# Shaping a nanobody against a Caulobacter DUF11 protein

The target is a DUF11 domain-containing protein from an unclassified Caulobacter, and the sequence here may be just one domain of it. The site spans several strands, an adjoining loop and a small helical patch.

Target: MGLVIGAPFGWLAKPPPKIIKPTTVRAAVGLPVEVSRGFPQGEEIIFTVRVRNKTPRVFASVEASCAFVDVTGAVLGSGSQSWSAVGLDQTVVGTIRAPALLGTTKAECQARGE

Starting nanobody: QVQLQESGGGLVQAGGSLRLSCAASGSIPSNYAMGWYRQAPGKQRELVAAIRSPSRIIYANSVKGRFTISRDNAANTVYLQMNSLKPEDTAVYYCNVVQRVGPNSFDIYWGQGTQVTVSS

Backbone model:
Amino acid sequence: MGLVIGAPFGWLAKPPPKIIKPTTVRAAVGLPVEVSRGFPQGEEIIFTVRVRNKTPRVFASVEASCAFVDVTGAVLGSGSQSWSAVGLDQTVVGTIRAPALLGTTKAECQARGE
Amino acid sequence: QVQLQESGGGLVQAGGSLRLSCAASGSIPSNYAMGWYRQAPGKQRELVAAIRSPSRIIYANSVKGRFTISRDNAANTVYLQMNSLKPEDTAVYYCNVVQRVGPNSFDIYWGQGTQVTVSS
């Protein structure tokens, strides 16, 4: 694709030919994420995470990252879940596991797409 | 902003040991935890161990009794002593810092990873 910028008054006219660089990396975009209440399973607490891509982009990857917290809000650790090739209006669902012995009471999550 | 530098990975035979180190630099607020995570080819990154304080440590079930996380607060460095290594422990190991910056708001910083390969 070439964008031609006119050269009206004394300025160099045409933009250079468009150079296609396969290594262009798009900036990460924050995405809304929903996270469930924890579900105890053995020595773990299981959280379901859901991310919907409501942007006009197709993301090569989406990652949900969660902090595990106790009743006081103290951060105990983190977990993550990733998905590839997330299209417009696609919803992805996954799980994040936390050890129950740490006193984890909820997960607080953020998601981003690249 | 936090920068993380991992070291200590390598090739080891099954039953062997390795010690990973991760030094954190930059501004680290008080409500945070450090941890070790791993990712094998074709798999999701998974928690190995995390430490908030000497009395608040978590381990994945697959490593309990074999791995020990510890922390040197003066050096802002976290360690992972990995004993009785198995081929299934082969992965890239990442250090992270997760810190609270507000209600439902966290910053998470990752190192670049260090390869651990356990031969059978």

Numbering runs sequentially along each chain, with no antibody scheme. All structures and binding effects here are computed, and none has been tested experimentally. Each design is compared with the reference, the best design so far, and mutations always belong to the binder.

## CDR2 and the target's loop

Q: Is R52K+R56G+Y59F expected to enhance or reduce affinity?

A: It is expected to reduce it sharply. Binder R52 rests against target A74 and hydrogen-bonds to the V75 backbone, whereas lysine only leans on target L76. Glycine at 56 gives up a salt bridge to target D70, and position 59 hardly makes contact either way. The lost polar links are plausible causes, and the starting design remains the reference.

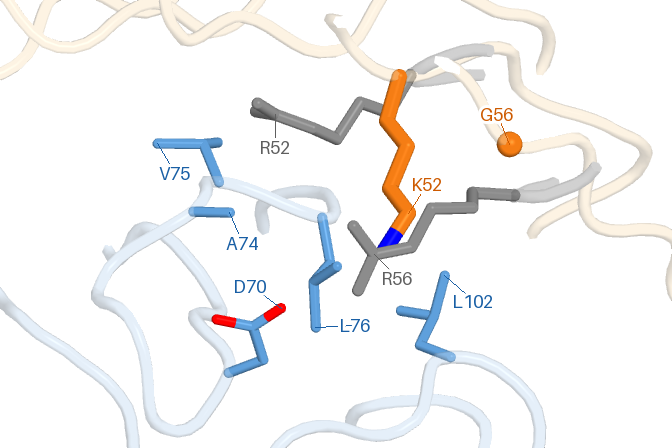
R52K and R56G near target D70, A74, V75 and L76, with old side chains gray, new ones orange and target residues blue. Each close-up shows one of several predicted models, with close polar atoms joined by dashes; the discussion ignores those that don't recur across predictions.

Q: Could you tell me whether N31S+I58F+R100D makes a weaker binder?

A: Yes, far weaker by prediction. In the reference, N31 hydrogen-bonds to the backbone of target G73 and V75, I58 sits against target P99 and L102, and R100 bonds to the G73 backbone and pairs with target E108. The variant has no reliable bound structure, but aspartate facing E108 could turn attraction into repulsion.

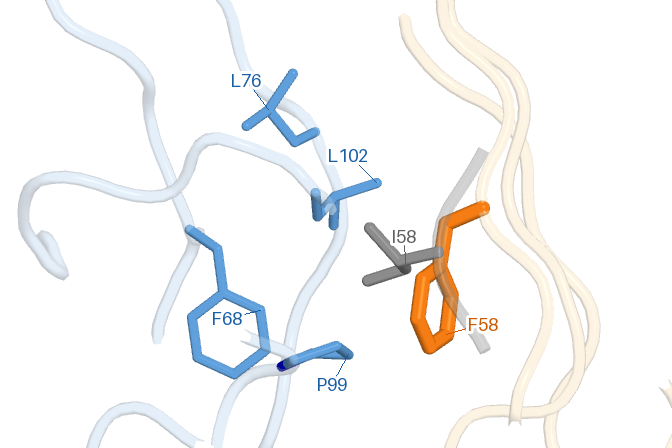
I58F beside target L76, P99 and L102.

## Around target S78 and G73

Q: What's the likely effect of N96Y+S105N?

A: Likely a large loss in binding. In CDR3, N96 hydrogen-bonds to target S78, while S105 only grazes target E108. The variant cannot be placed with confidence. A tyrosine ring may be too bulky so close to the target's strand.

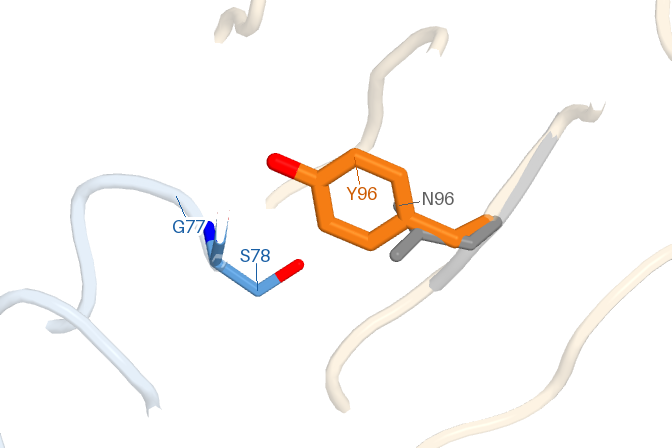
N96Y overlaid near target G77 and S78.

Q: Would N31H+N96F be worth keeping for binding?

A: No, predicted binding falls steeply, and no dependable complex emerges. Both asparagines make hydrogen bonds in the reference, and phenylalanine's side chain can make none. A second aromatic at 96 fits the crowding idea, though N31H could also be responsible.

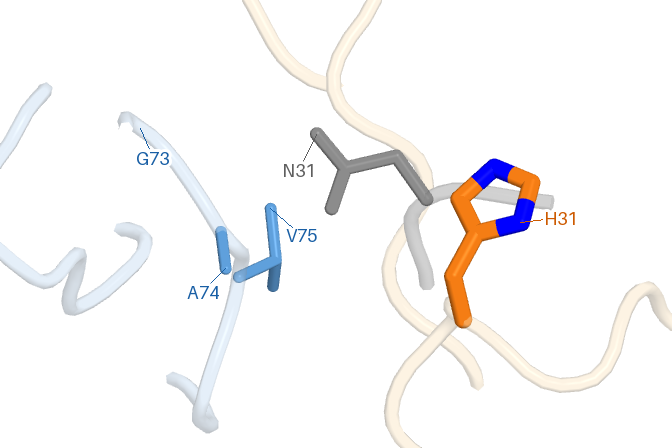
N31H overlaid near target G73, A74 and V75.

Q: Should N31H+Y32E raise or lower affinity?

A: It is expected to lower it greatly, with the binding position left uncertain. In CDR1, Y32 only brushes target V75, while N31 holds the target's backbone. Histidine may not reproduce that amide's geometry, although a new charge beside nonpolar V75 could hurt too.

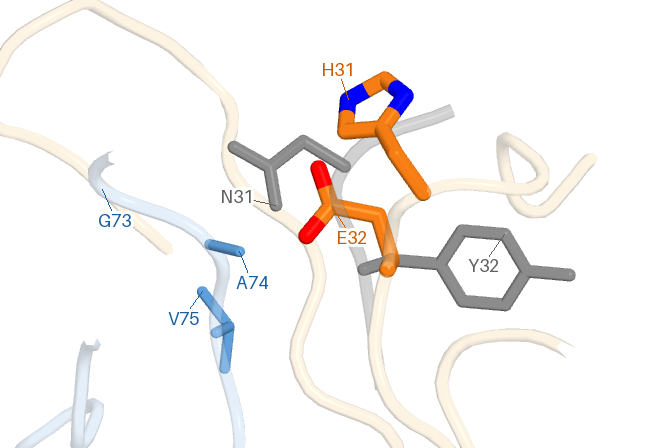
N31H and Y32E beside target G73, A74 and V75.

## CDR3 across the strands

Q: I wonder, does V98I+F106L weaken the binder?

A: Yes, considerably, according to the prediction. V98 lies on target V75, G77 and S78. F106 covers target A67 and E108, and its backbone bonds to target Q110. Both swaps stay hydrophobic, yet no trustworthy arrangement results, so shape may matter at one or both positions.

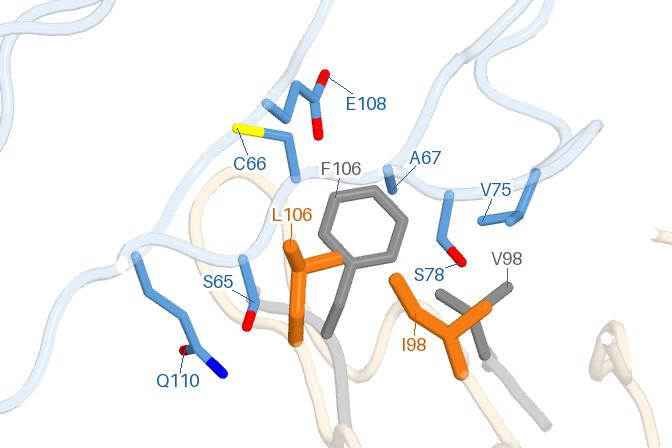
V98I and F106L among target A67, V75, S78, E108 and Q110.

Q: What is V98T+N104G likely to do?

A: It likely brings a gain in binding, and this design becomes the reference. Threonine keeps valine's branched shape and packing while adding a hydrogen bond to target S78, as binder N96 loses its own. N104 scarcely reaches target E108, but G104 bonds to it through the backbone, perhaps thanks to glycine's flexibility. Binder R100 also settles against target V69, G73 and V75. Either mutation could be driving the gain.

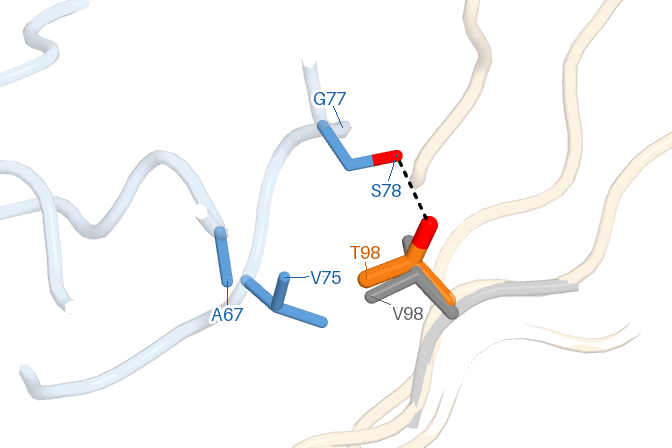
V98T overlaid near target A67, V75, G77 and S78.

## The arginines and their surroundings

Q: If R56W+Y59F were adopted, would binding benefit?

A: No, modelled binding declines severely, with no credible placement. Tryptophan cannot replace R56's salt bridge to target D70. Y59 makes only glancing contact with target P99, so the lost charge is the more natural suspect, though Y59F is never tested alone.

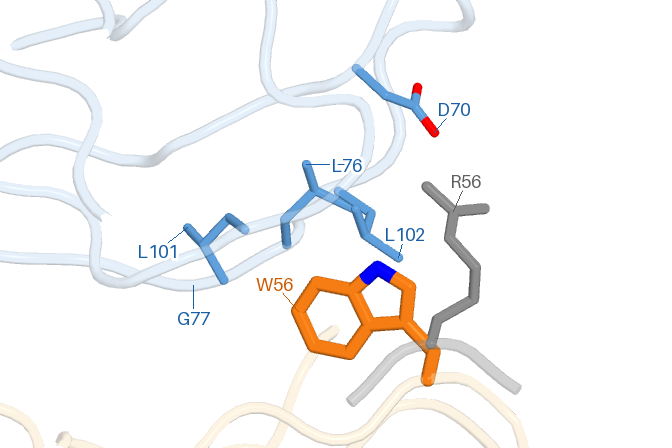
R56W near target D70, L76, L101 and L102.

Q: Is R56K+R100H expected to be affinity-enhancing or affinity-reducing?

A: Expected to be reducing. Lysine preserves the salt bridge to target D70 and adds packing on L76. Histidine still touches target V75, but loses arginine's contacts with V69 and G73 and makes a hydrogen bond to E108 in place of a salt bridge. That suggests position 100 needs reach and charge, even though arginine there sits near the target's positive K106.

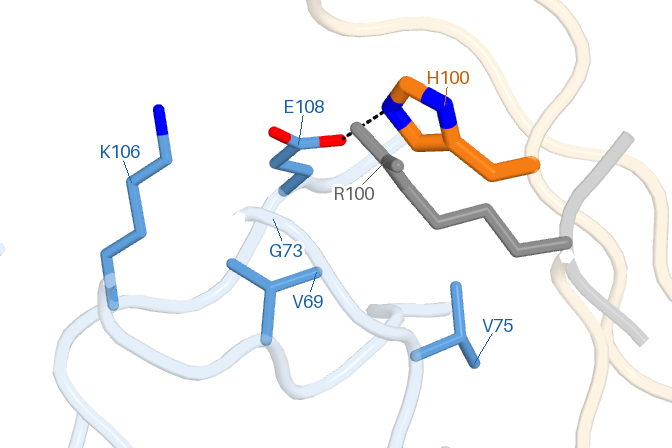
R100H among target V69, G73, V75, K106 and E108.

Q: Might R56Y+F106Y give a weaker binder?

A: Yes, a much weaker one is predicted, and its position is unresolved. The salt bridge to target D70 is again impossible. In this reference, binder F106 nestles among target S65, C66, A67, E108, C109 and Q110, where even an added hydroxyl may not fit.

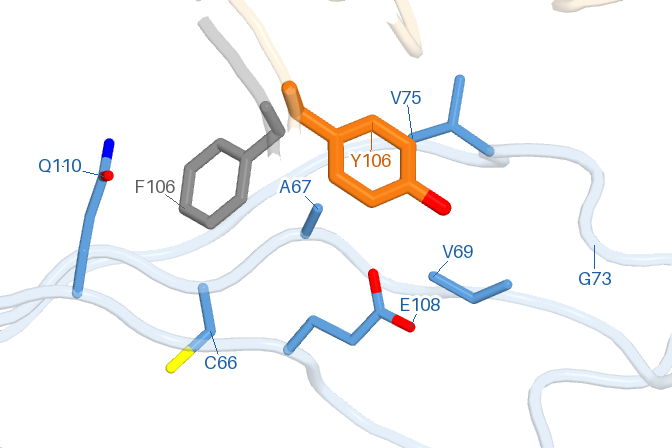
F106Y overlaid near target C66, A67, E108 and Q110.

Q: What effect is likely from I57L+R100I?

A: Likely a major loss in binding. I57 in CDR2 has no lasting target contact, which points toward position 100. No convincing complex forms, but isoleucine's side chain can neither bond to the target G73 backbone nor pair with E108.

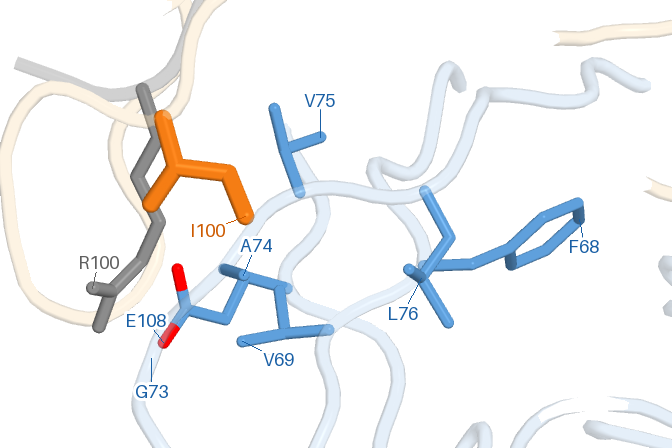
R100I overlaid near target V69, G73, V75 and E108.

Q: Is S55N+T98S worth adopting?

A: No, computed binding drops a long way, leaving no firm structure to inspect. S55 just skims target L102. Serine at 98 retains threonine's hydroxyl but lacks its methyl group, so it may fill the space over target V75, G77 and S78 less well.

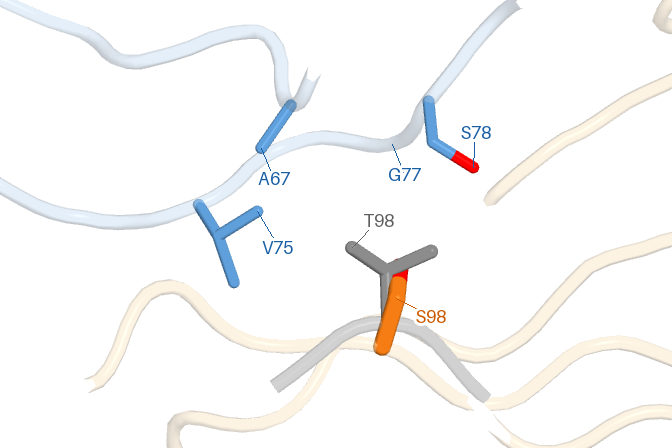
T98S overlaid near target A67, V75, G77 and S78.

Q: Would R100Q+P103S be expected to enhance affinity or reduce it?

A: To reduce it substantially. Glutamine barely reaches target G73 and V75, and the salt bridge to E108 disappears. P103's faint contact with target E108 goes too, as does binder G104's backbone bond. New contacts from binder N31, N96 and T98 apparently do not compensate. Losing proline may also loosen CDR3.

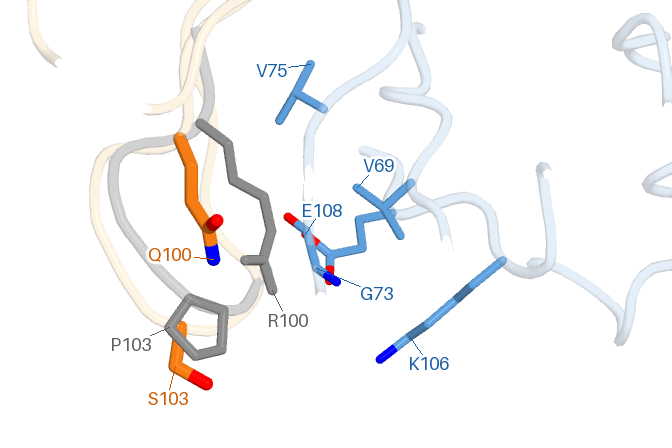
R100Q and P103S near target V69, G73, V75, K106 and E108.

## CDR3 and the nonpolar contacts of CDR2

Q: Can you tell me if N96D+D107N weakens binding?

A: It is predicted to be stronger, in fact, and becomes the reference. Position 96 only grazes target S78 before and after, and 107 has no persistent contact, so local contacts do not explain the gain. Elsewhere, framework R45 forms a salt bridge with target E63 and framework Q44 regains packing on target S82, while binder F106 loses its packing on target E108.

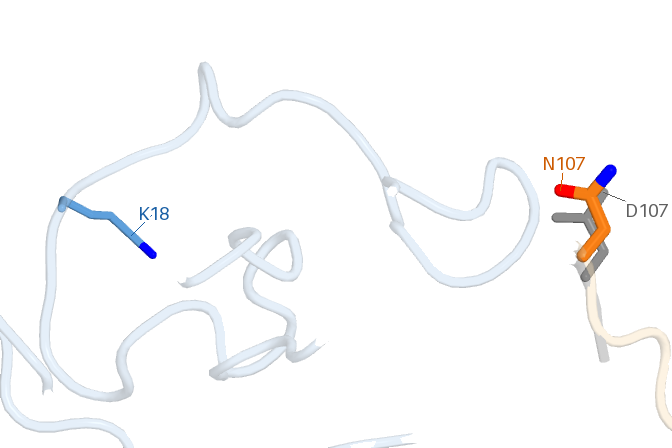
D107N shown with target K18.

Q: What's the likely result of I28L+I58G+T98I?

A: Likely a gain in binding, making this the new reference. Isoleucine at 98 gives up the hydrogen bond to target S78 but extends its packing from V75 and S78 to A67 and G77. Glycine at 58 sheds most of isoleucine's contact with target L76 and P99, while binder A50 now meets target L102. Position 28 stays out of contact.

Fuller nonpolar coverage may help, though no mutation is isolated. The result also hints that F106L was the problem in V98I+F106L.

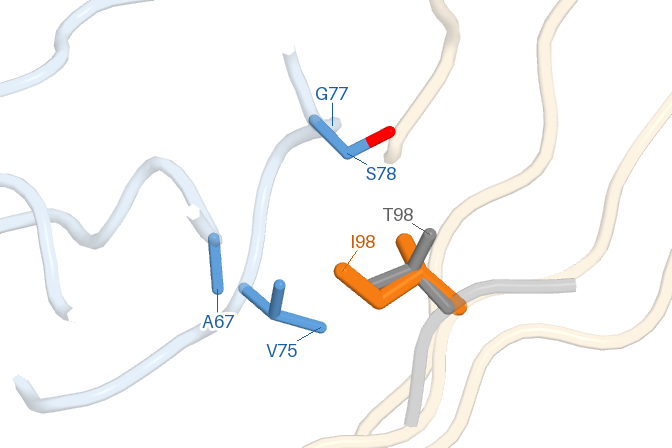
T98I against target A67, V75, G77 and S78.

Q: If G58L+Y59S+F106K were adopted, would it be worth keeping?

A: No, predicted binding deteriorates badly, and the model finds no secure fit. G58 and Y59 touch the target only lightly, around P99. Lysine replaces the F106 ring with a flexible, charged chain, probably a poor match for the surface around target C66, A67 and C109.

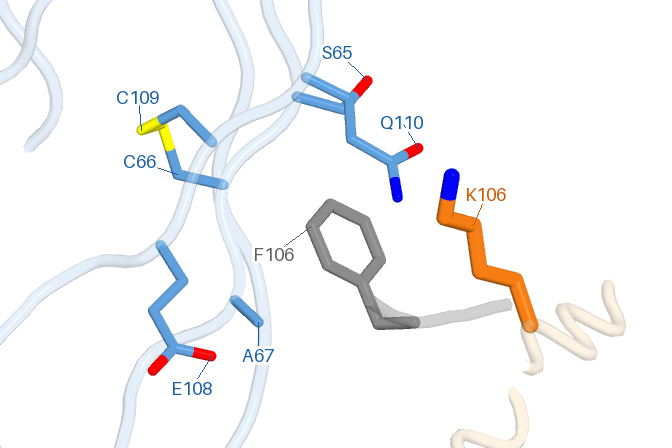
F106K overlaid near target S65, C66, A67, C109 and Q110.

Q: Is A33Q+I57M+F106N expected to help or hurt affinity?

A: It is expected to hurt it heavily, with the bound arrangement in doubt. Little A33 in CDR1 fits against target V75 and L76, where glutamine may be too large. I57 only brushes target L101 and L102. Asparagine at 106 probably cannot cover the surface that phenylalanine does.

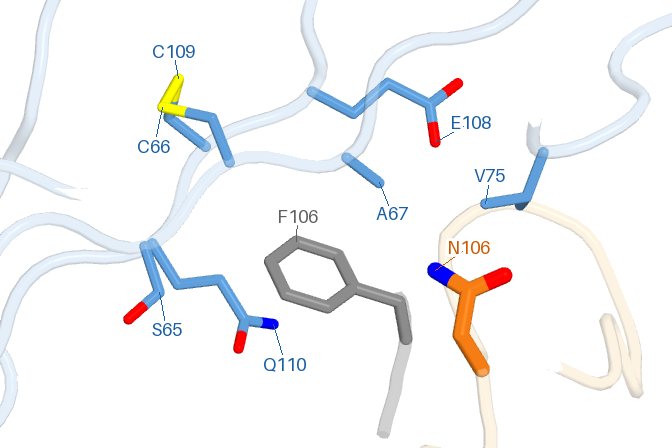
F106N near target S65, C66, A67, C109 and Q110.

Q: I was wondering, does R52N+G58Y+I98V make a weaker binder?

A: Yes, a weaker binder in the model. Asparagine keeps R52's bond to the target V75 backbone but loses its packing on A74 and L76. Valine at 98 no longer reaches target A67. Tyrosine at 58 gains contact with target L76, L101 and L102, while binder A50 loses L102. The added ring apparently does not offset these losses.

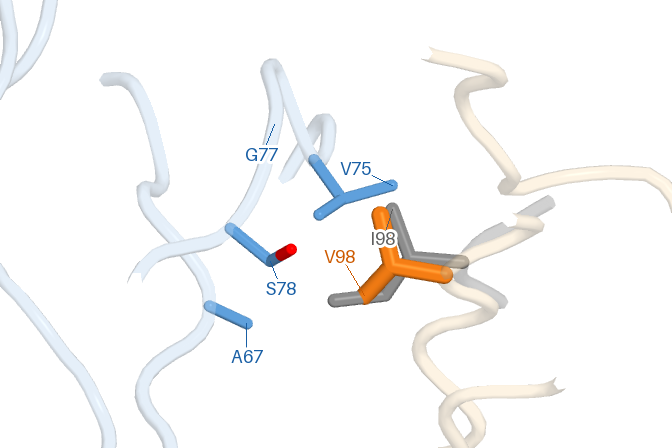
I98V beside target A67, V75, G77 and S78.

## What this target wants

The best design carries I28L+I58G+N96D+V98I+N104G+D107N relative to the start. It is predicted to bind far better, with a confidently modelled interface.

Final nanobody: QVQLQESGGGLVQAGGSLRLSCAASGSLPSNYAMGWYRQAPGKQRELVAAIRSPSRIGYANSVKGRFTISRDNAANTVYLQMNSLKPEDTAVYYCDVIQRVGPGSFNIYWGQGTQVTVSS

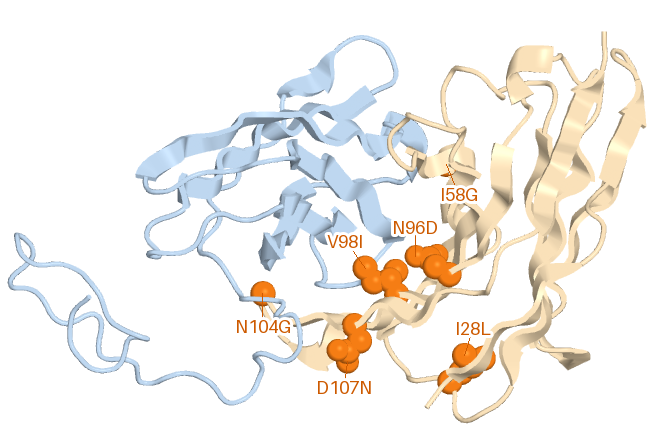
The final complex, with the target pale blue, the binder pale orange and side chains that differ from the start as orange spheres.

Because mutations always come in groups, preferences at single positions are inferences. In CDR3, the predictions favor a branched side chain at 98, with isoleucine in the best design, covering target A67, V75, G77 and S78. They favor arginine at 100, spanning the target's G73 backbone and E108, glycine at 104, whose backbone also bonds to E108, and phenylalanine at 106, lying across the strands.

Along the target's D70 to L76 stretch, they favor keeping binder N31 and R52 for backbone hydrogen bonds, a small residue at 33, and a positive charge at 56 for target D70. Position 58 can do without a side chain. Framework Y37, Q44, L47 and K64, never mutated, hold target S78, S82, P99 and E43 respectively.

The predictions argue against aromatic rings at 96, against removing the charge at 56 or 100, and against replacing F106, even with a close relative.